# Nanobody design against a Pseudomonadota excisionase

Target, excisionase: MHTTTETTAPNRAPLPPVKRLATIEQVPAMYPFTAAALRDLKFRAHDRTNSRGETIKGNGTGPAGVWIQIGRKVLVDLDAFEAWIDSHRGQ

Starting nanobody, numbered sequentially along its chain: EVQLQASGGGFVQPGGSLRLSCAASGSISSLYGVGWFRQAPGKEREFVSAIYSAIGDTSYYADSVKGRFTISRDNSKNTVYLQMNSLRAEDTATYYCAPIGYLRGRPYYNYWGQGTQVTVSS

Here is the predicted structure of the unmutated complex.
């Protein structure tokens, strides 16, 4: 390969501020999760106890700080979500 | 994937006003953010304004347009607007709107639609 031209990211990004929060409905455009999968992740975010008294271990998104609840509105902390995803590398 | 199309450009005298429209092929409520950008001949594309809507609408502006331009979102019309007031010759450019993504604290842009030409001249 002797071509000197390399395709870099096509956007010479201006530096707008970015918001680290998104709704569950906004995440599927940026990450490979459906809204349904995200709602399930939130539902299972913490350890729970079944009817036999056994601990059902959560998926770690709760302790990782992925979810922010404001009334009925659920927001995703995108930095925490990315860190949670990264913690599964090599598993 | 939601596609965005900019329109509403034209010729205007200095001090005049234009409103650009950014119409979406799908629901704009599924977009993390929408940005306006512009490119003048011989120059790099530059950021103009952005709107994010995760919790209310939060708007940002490049310093060169603050106080003159207003970005807004109308979910019922599935459209983002850029109201441009007090236009100057240096605002002459092709204007683009694009979805904004988030990755590791930084914006990214996967798609650029057709732009709309704004020409400010006496």
């Amino acid at each position: 390969m002797h071509t000197t031209t390399e395709t870099t990211a096509p956007n010479r990004a201006p530096l707008p501020p970015v918001k680290r929060l998104a709704t569950i409905e906004q995440v599927p455009a940026m990450y490979p999760f459906t809204a349904a999968a995200l709602r399930d992740l939130k539902f299972r975010a913490h350890d729970r106890t079944n009817s036999r008294g056994e601990t059902i271990k959560g998926n770690g998104t709760g302790p990782a700080g992925v979810w922010i609840q404001i009334g009925r509105k659920v927001l995703v902390d995108l930095d925490a979500f990315e860190a949670w995803i990264d913690s599964h590398r090599g598993q | 994937e939601v596609q965005l199309q900019a329109s509403g450009g034209g010729f205007v005298q200095p001090g005049g006003s234009l409103r650009l429209s950014c119409a979406a092929s799908g629901s704009i409520s599924s977009l993390y953010g929408v940005g306006w950008f512009r490119q003048a001949p011989g120059k790099e594309r530059e950021f103009v304004s952005a709107i994010y809507s995760a919790i209310g609408d939060t708007s940002y502006y490049a310093d060169s347009v603050k106080g003159r331009f207003t970005i807004s979102r109308d979910n019922s019309k599935n459209t983002v607007y850029l109201q441009m007031n007090s236009l100057r010759a240096e605002d002459t450019a092709t204007y683009y709107c694009a979805p904004i993504g988030y990755l590791r604290g930084r914006p990214y842009y996967n798609y650029w639609g057709q732009g709309t030409q704004v020409t400010v001249s006496s």

Every structure and effect described here is a computed prediction, with no lab measurement behind it.

## Step 1

Binding is examined for a nanobody with asparagine in place of Tyr32 (CDR1) and isoleucine in place of Thr58 (CDR2), and the predicted result is a large loss relative to the starting design. Tyr32 hydrogen-bonds to the backbone of target Lys19 and packs against that residue, Ala22, Met30 and Leu78. Thr58 also rests on target Lys19. The variant has no reliable placement, perhaps because asparagine is too short to replace the ring. The starting design remains the baseline.

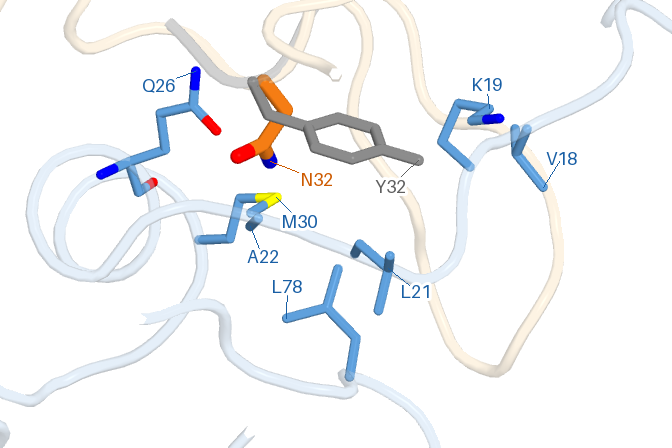
Asparagine in place of Tyr32, overlaid on the earlier pose near target Lys19, Met30 and Leu78, with the old side chain gray, the new one orange and target residues blue. These views use one predicted model apiece and draw its polar contacts as dashes; some don't hold up in repeat predictions, and the text doesn't count them.

## Step 2

Binding is evaluated for leucine in place of Gly101 and phenylalanine in place of Tyr109, both in CDR3, which together help predicted binding. The old residues only graze the target, whereas Leu101 packs on target Met30 and Phe109 on target Pro16. Both partners are nonpolar, so added hydrophobic contact is a plausible cause, though the credit cannot be divided. This variant becomes the baseline.

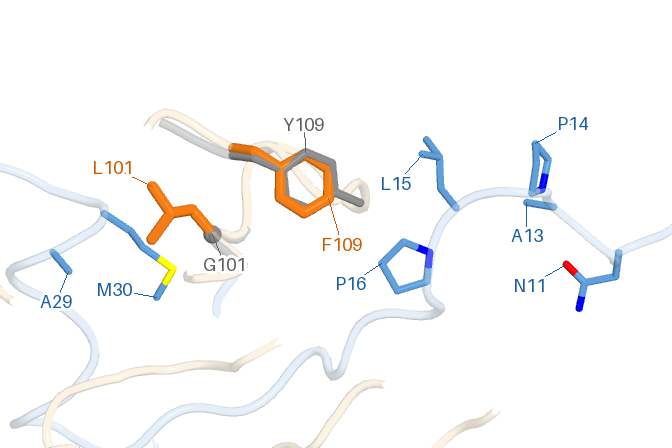
Leucine in place of Gly101 and phenylalanine in place of Tyr109, with target Pro16 and Met30.

## Step 3

The short version for lysine in place of Tyr32 and histidine in place of Tyr52 (CDR2): much worse predicted binding. In the baseline, Tyr52 hydrogen-bonds to the backbone of target Pro17 and lies along Pro17, Val18 and Lys19, so both tyrosines grip the same loop. The variant finds no dependable pose. Histidine has less reach, and lysine would bring positive charge near target Lys19; either could contribute. Neither is kept.

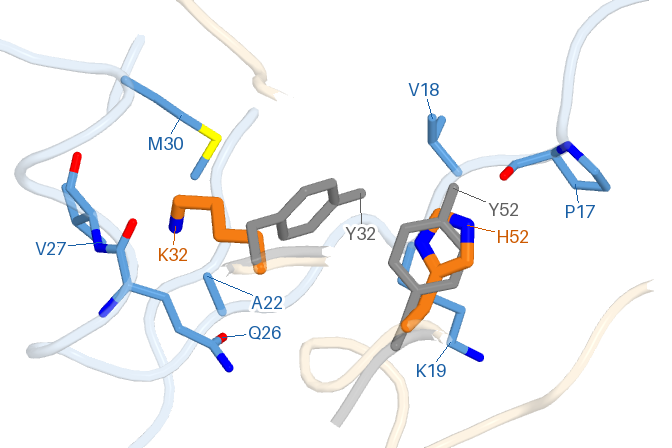
Lysine in place of Tyr32 and histidine in place of Tyr52, overlaid on the earlier pose beside target Pro17, Val18 and Lys19.

## Step 4

There is reason to expect that lysine in place of Ser30 (CDR1) and aspartate in place of Ile55 (CDR2) make binding stronger. The contacts do not explain the gain: position 30 still only brushes target Glu25 and Gln26, and position 55 still packs on target Leu75. Charge complementarity is possible, with Lys30 near target Glu25 and Asp55 near target Lys19, but neither forms a salt bridge. Both substitutions join the baseline.

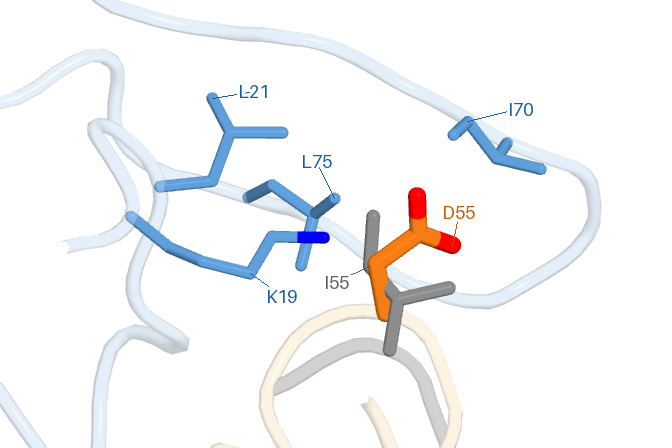
Aspartate in place of Ile55, with target Lys19, Ile70 and Leu75.

## Step 5

With glycine in place of Tyr32 and asparagine in place of Arg106 (CDR3), the binder is predicted to fall far below the baseline. Arg106 makes only glancing contact with target Leu15 and Val18, while glycine removes both the ring and the hydroxyl of Tyr32. That looks the likelier cause, although the variant cannot be placed with confidence. The baseline stands.

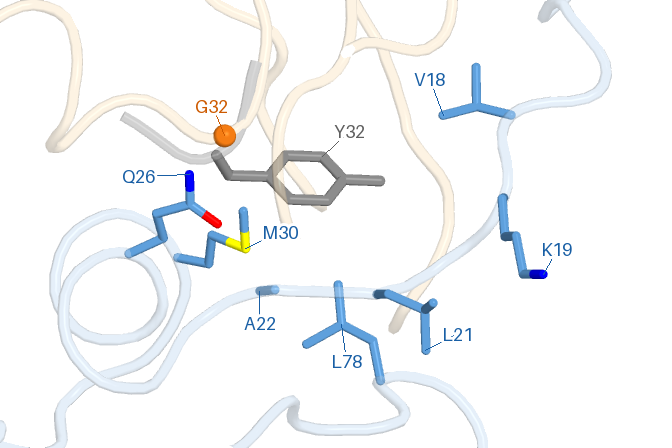
Glycine in place of Tyr32, with target Lys19, Met30 and Leu78.

## Step 6

For valine in place of Leu31 (CDR1) and tyrosine in place of Arg106, the computed result is a loss in binding. The backbone hydrogen bond from position 31 to target Gln26 disappears, and Tyr106 merely skims target Val18. Binder Ser53 also loses its bond to target Gln26, and binder Ile100 its packing on target Pro16. These losses suggest a small shift in how the binder sits. The pair is dropped.

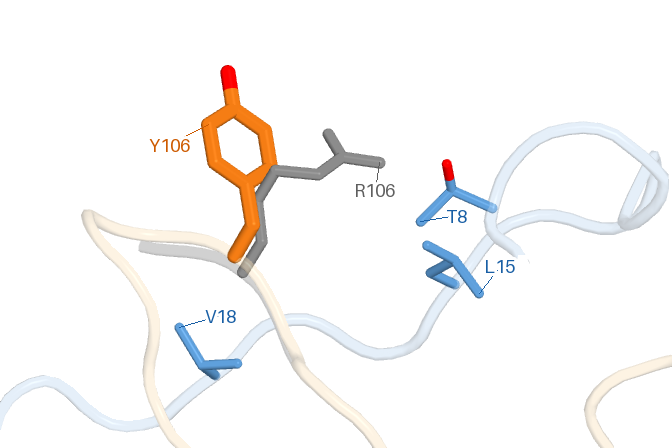
Tyrosine in place of Arg106, with target Thr8, Leu15 and Val18.

## Step 7

Phenylalanine in place of Tyr32 and serine in place of Arg106 greatly hurt predicted binding. Phe32 keeps the ring's packing and adds target Val18 and Ala22, but has no hydroxyl to bond with the target Lys19 backbone. Ser106 makes no lasting contact, and binder Tyr102 loses touch with target Lys19. A new salt bridge from binder Asp55 to target Lys73 evidently does not compensate. The baseline is unchanged.

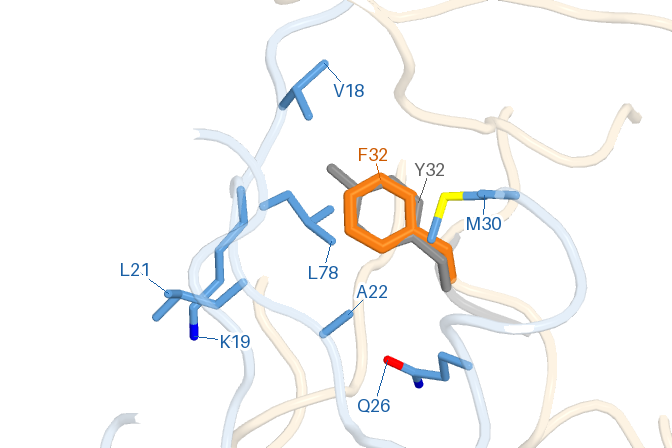
Phenylalanine in place of Tyr32, with target Val18, Lys19, Ala22 and Met30.

## Step 8

In short, tyrosine in place of Leu31 and isoleucine in place of Leu103 (CDR3) are likely to worsen binding. Tyr31 keeps the backbone bond to target Gln26, and position 103 trades a faint touch on target Glu82 for packing on Met30. Other contacts form at target Gln26 and Glu82, but binder Ser53 loses its Gln26 bond, and framework Phe37 and Phe47 lose target Pro16 and Pro17, respectively. Those losses may outweigh the additions. Neither substitution is retained.

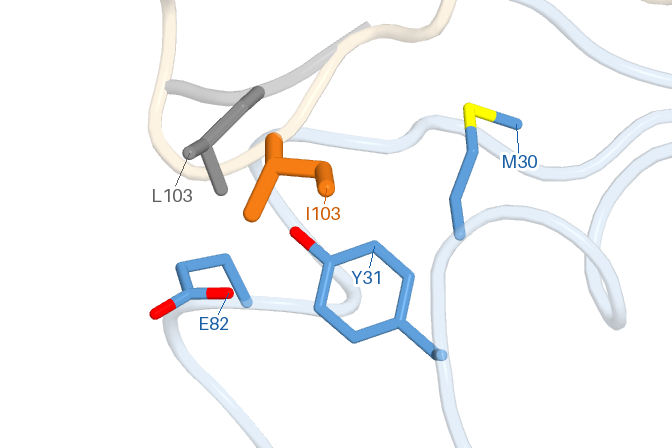
Isoleucine in place of Leu103, with target Met30, Tyr31 and Glu82.

## Step 9

Tryptophan in place of Tyr32 and lysine in place of Ile100 (CDR3) are expected to make binding much weaker. No trustworthy pose emerges. Tryptophan is bulkier and lacks the hydroxyl that reaches the target Lys19 backbone, while lysine puts a charge where isoleucine meets nonpolar target Pro16. Either could be disruptive, and the baseline stays.

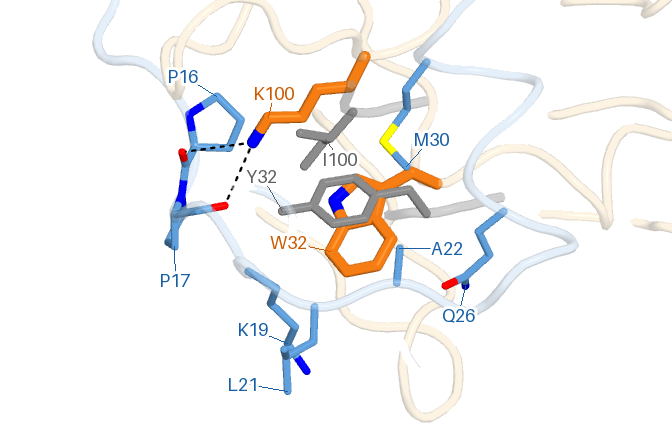
Tryptophan in place of Tyr32 and lysine in place of Ile100, with target Pro16, Lys19 and Met30.

## Step 10

As long as it carries glycine in place of Ser29 (CDR1) and phenylalanine in place of Tyr102 (CDR3), the binder is predicted to trail the baseline badly. Ser29 hardly meets target Gln26. Tyr102, however, packs on target Val18, Lys19, Arg20 and Leu78 and hydrogen-bonds to Asp79. Its missing hydroxyl is the more obvious suspect, but the variant's pose is too uncertain to check. Both are discarded.

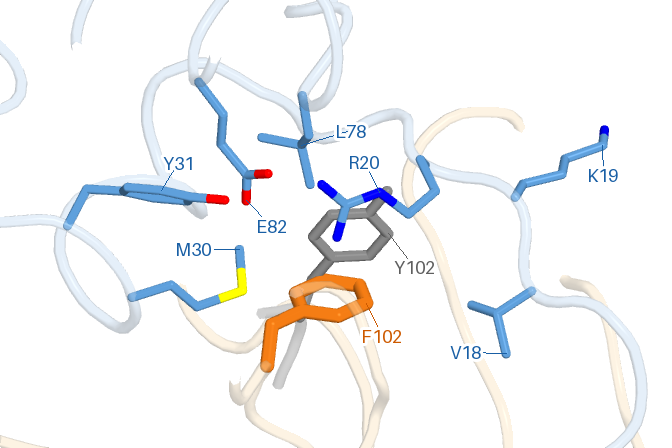
Phenylalanine in place of Tyr102, with target Val18, Lys19, Arg20 and Leu78.

## Step 11

Binding is modelled for phenylalanine in place of Tyr32 and asparagine in place of Arg104 (CDR3), and the result is a loss. Phe32 again packs broadly without bonding to target Lys19. Asn104 keeps the backbone bond to target Glu82 and gives up the Asp86 salt bridge, while shedding a like-charge approach to Arg89. The binder gains backbone bonds from Ser29 and Gly105 but loses contacts from Phe37, Ser53 and Tyr102. Two losses with Phe32 suggest that the hydroxyl matters, though neither isolates it. The baseline holds.

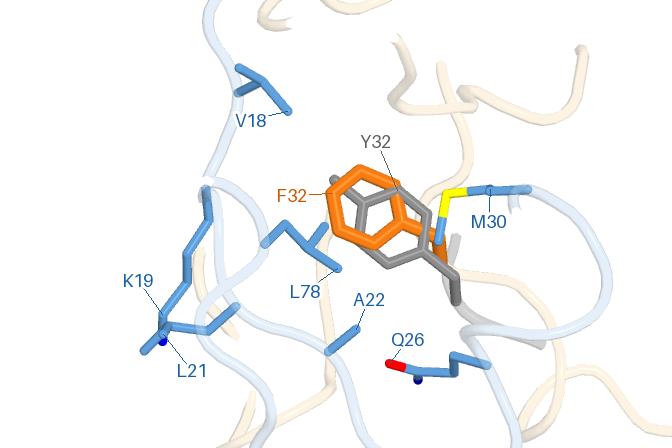
Phenylalanine in place of Tyr32, with target Lys19, Ala22, Met30 and Leu78.

## Step 12

Binding is evaluated for phenylalanine in place of both Tyr52 and Tyr102, which severely hurts it in the prediction. Only two hydroxyls are removed, yet the bonds to the target Pro17 backbone and Asp79 vanish, and each ring now packs on target Val18 alone. Binder Thr58 and Ile100 lose their packing too. The hydroxyls may therefore help hold the rings, and their neighbors, in position. Both tyrosines stay.

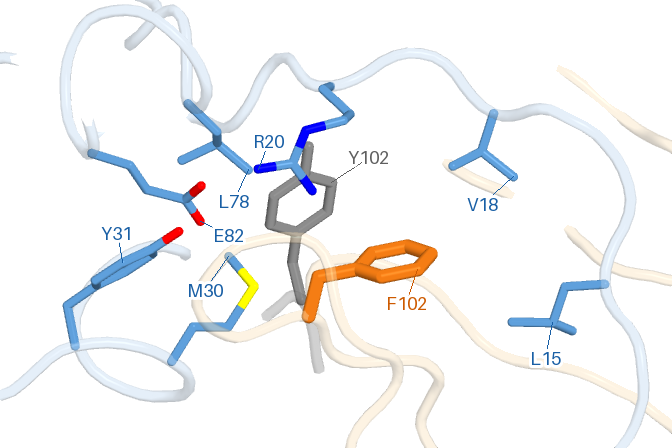
Phenylalanine in place of Tyr102, with target Val18, Arg20 and Leu78.

## Step 13

The short version for phenylalanine in place of Tyr52 and glycine in place of Ala54 (CDR2): likely far worse binding. Ala54 packs on target Ala22 and makes a backbone hydrogen bond to Lys73. Glycine removes its methyl group and may loosen the loop just as position 52 loses its hydroxyl. With no settled pose, the effects cannot be separated. The pair is set aside.

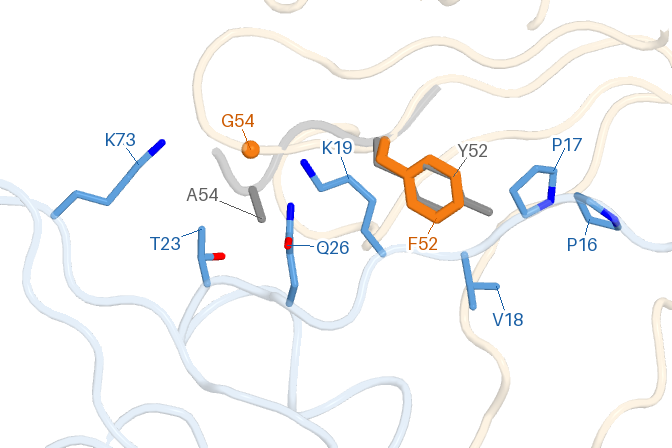
Phenylalanine in place of Tyr52 and glycine in place of Ala54, overlaid on the earlier pose near target Pro17, Lys19 and Lys73.

## Step 14

There is reason to expect that tyrosine in place of both Lys30 and Ala54 makes binding much weaker. Tyr30 packs on target Glu25, and Tyr54 spreads over target Lys19, Leu21, Ala22 and Leu75 but loses the backbone bond to Lys73. Binder Asp55 swaps target Leu75 for a Lys73 salt bridge, framework Tyr60 bonds to target Lys19, and binder Ser53 loses its bond to target Gln26. The large ring may be displacing CDR2 despite the added contacts. The baseline remains.

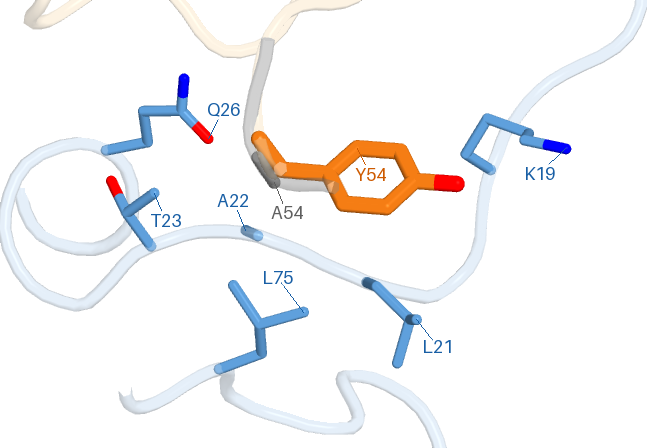
Tyrosine in place of Ala54, with target Lys19, Leu21, Ala22 and Leu75.

## Step 15

With threonine in place of Ser29 and isoleucine in place of Leu31, the binder is predicted to track the baseline closely. Thr29 only grazes target Thr23 and Gln26, and Ile31 preserves the backbone bond to Gln26. At target Lys73, an Asp55 salt bridge replaces the binder's Ala54 backbone bond, and binder Arg104 no longer sits close to target Arg89. These conservative substitutions seem tolerated, but are not carried forward.

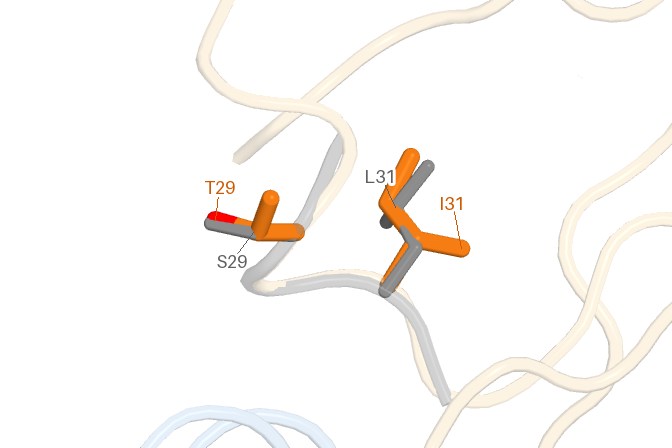
Threonine in place of Ser29 and isoleucine in place of Leu31, with no target residue near enough to draw.

## Step 16

For histidine in place of Ala54 and valine in place of Tyr108 (CDR3), the predicted result is a large loss in binding. The variant has no convincing placement. Histidine may crowd the spot where alanine meets target Ala22. Tyr108 has little contact with target Met30, though it could support its own loop. Neither is adopted.

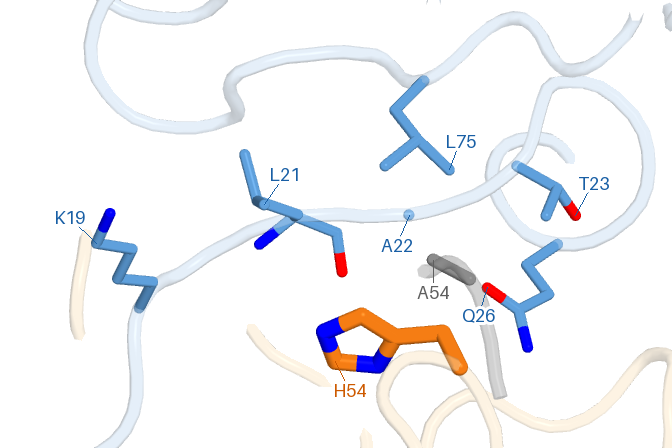
Histidine in place of Ala54, with target Lys19, Ala22 and Leu75.

## Step 17

Tryptophan in place of Ala54 and asparagine in place of Arg104 sharply hurt predicted binding. The pose is again unresolved. Asn104 cannot form the salt bridge to target Asp86, but it appears in a milder loss in step 11, so suspicion falls on another bulky ring beside target Ala22. The baseline is kept.

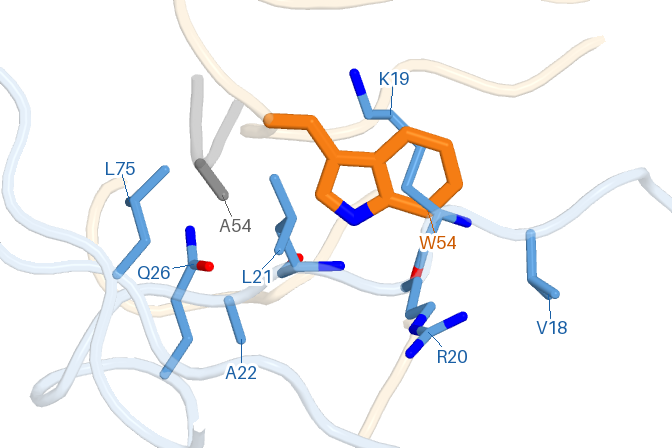
Tryptophan in place of Ala54, overlaid on the earlier pose near target Lys19, Ala22 and Leu75.

## Step 18

In brief, isoleucine in place of Leu31 and leucine in place of Ile100 are likely to make binding far worse. No reliable pose is found. Ile31 is tolerated in step 15, which points toward position 100, where different branching might disturb packing on target Pro16 or the shape of CDR3. The contacts cannot confirm this, and both are rejected.

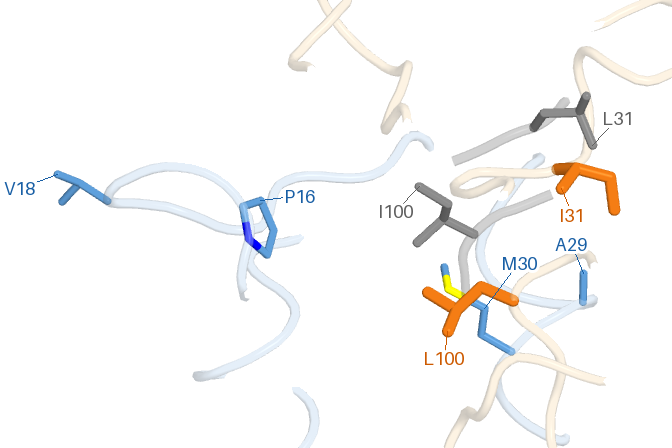
Isoleucine in place of Leu31 and leucine in place of Ile100, with target Pro16, Val18 and Met30.

## The final design

The best design is the step 4 baseline, carrying Lys30, Asp55, Leu101 and Phe109. Its interface is modelled confidently, and it is predicted to bind far better than the start.

Final sequence: EVQLQASGGGFVQPGGSLRLSCAASGSISKLYGVGWFRQAPGKEREFVSAIYSADGDTSYYADSVKGRFTISRDNSKNTVYLQMNSLRAEDTATYYCAPILYLRGRPYFNYWGQGTQVTVSS

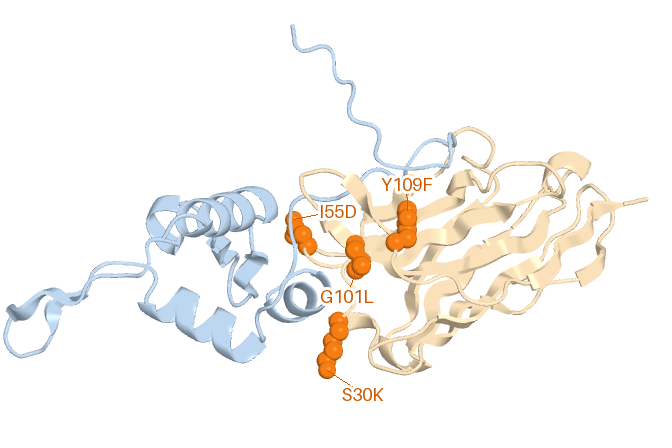
The final complex, with the target pale blue, the binder pale orange and side chains that differ from the start as orange spheres.

## What the predictions favor

Every substitution is tested in a pair, so preferences at single positions are inferences. The predictions favor tyrosine at binder positions 32, 52 and 102. Their rings pack around the target's Pro17 to Arg20 loop, and their hydroxyls reach the target's Lys19 backbone, Pro17 backbone and Asp79, respectively.

Around them, nonpolar side chains suit the target: binder Phe37, Phe47, Ile100, Pro107 and Phe109 on target Pro16, and binder Leu101 on target Met30. Position 54 appears to need alanine's small side chain against target Ala22. At the edges, the predictions favor keeping the bonds from binder Leu31 and Ser53 to target Gln26, the salt bridge from binder Arg104 to target Asp86, and the charged binder pair Lys30 and Asp55.

They disfavor replacing any of the three tyrosines, even with phenylalanine, putting glycine or a ring at position 54, putting lysine or leucine at position 100, and adding contacts at the expense of those already in place.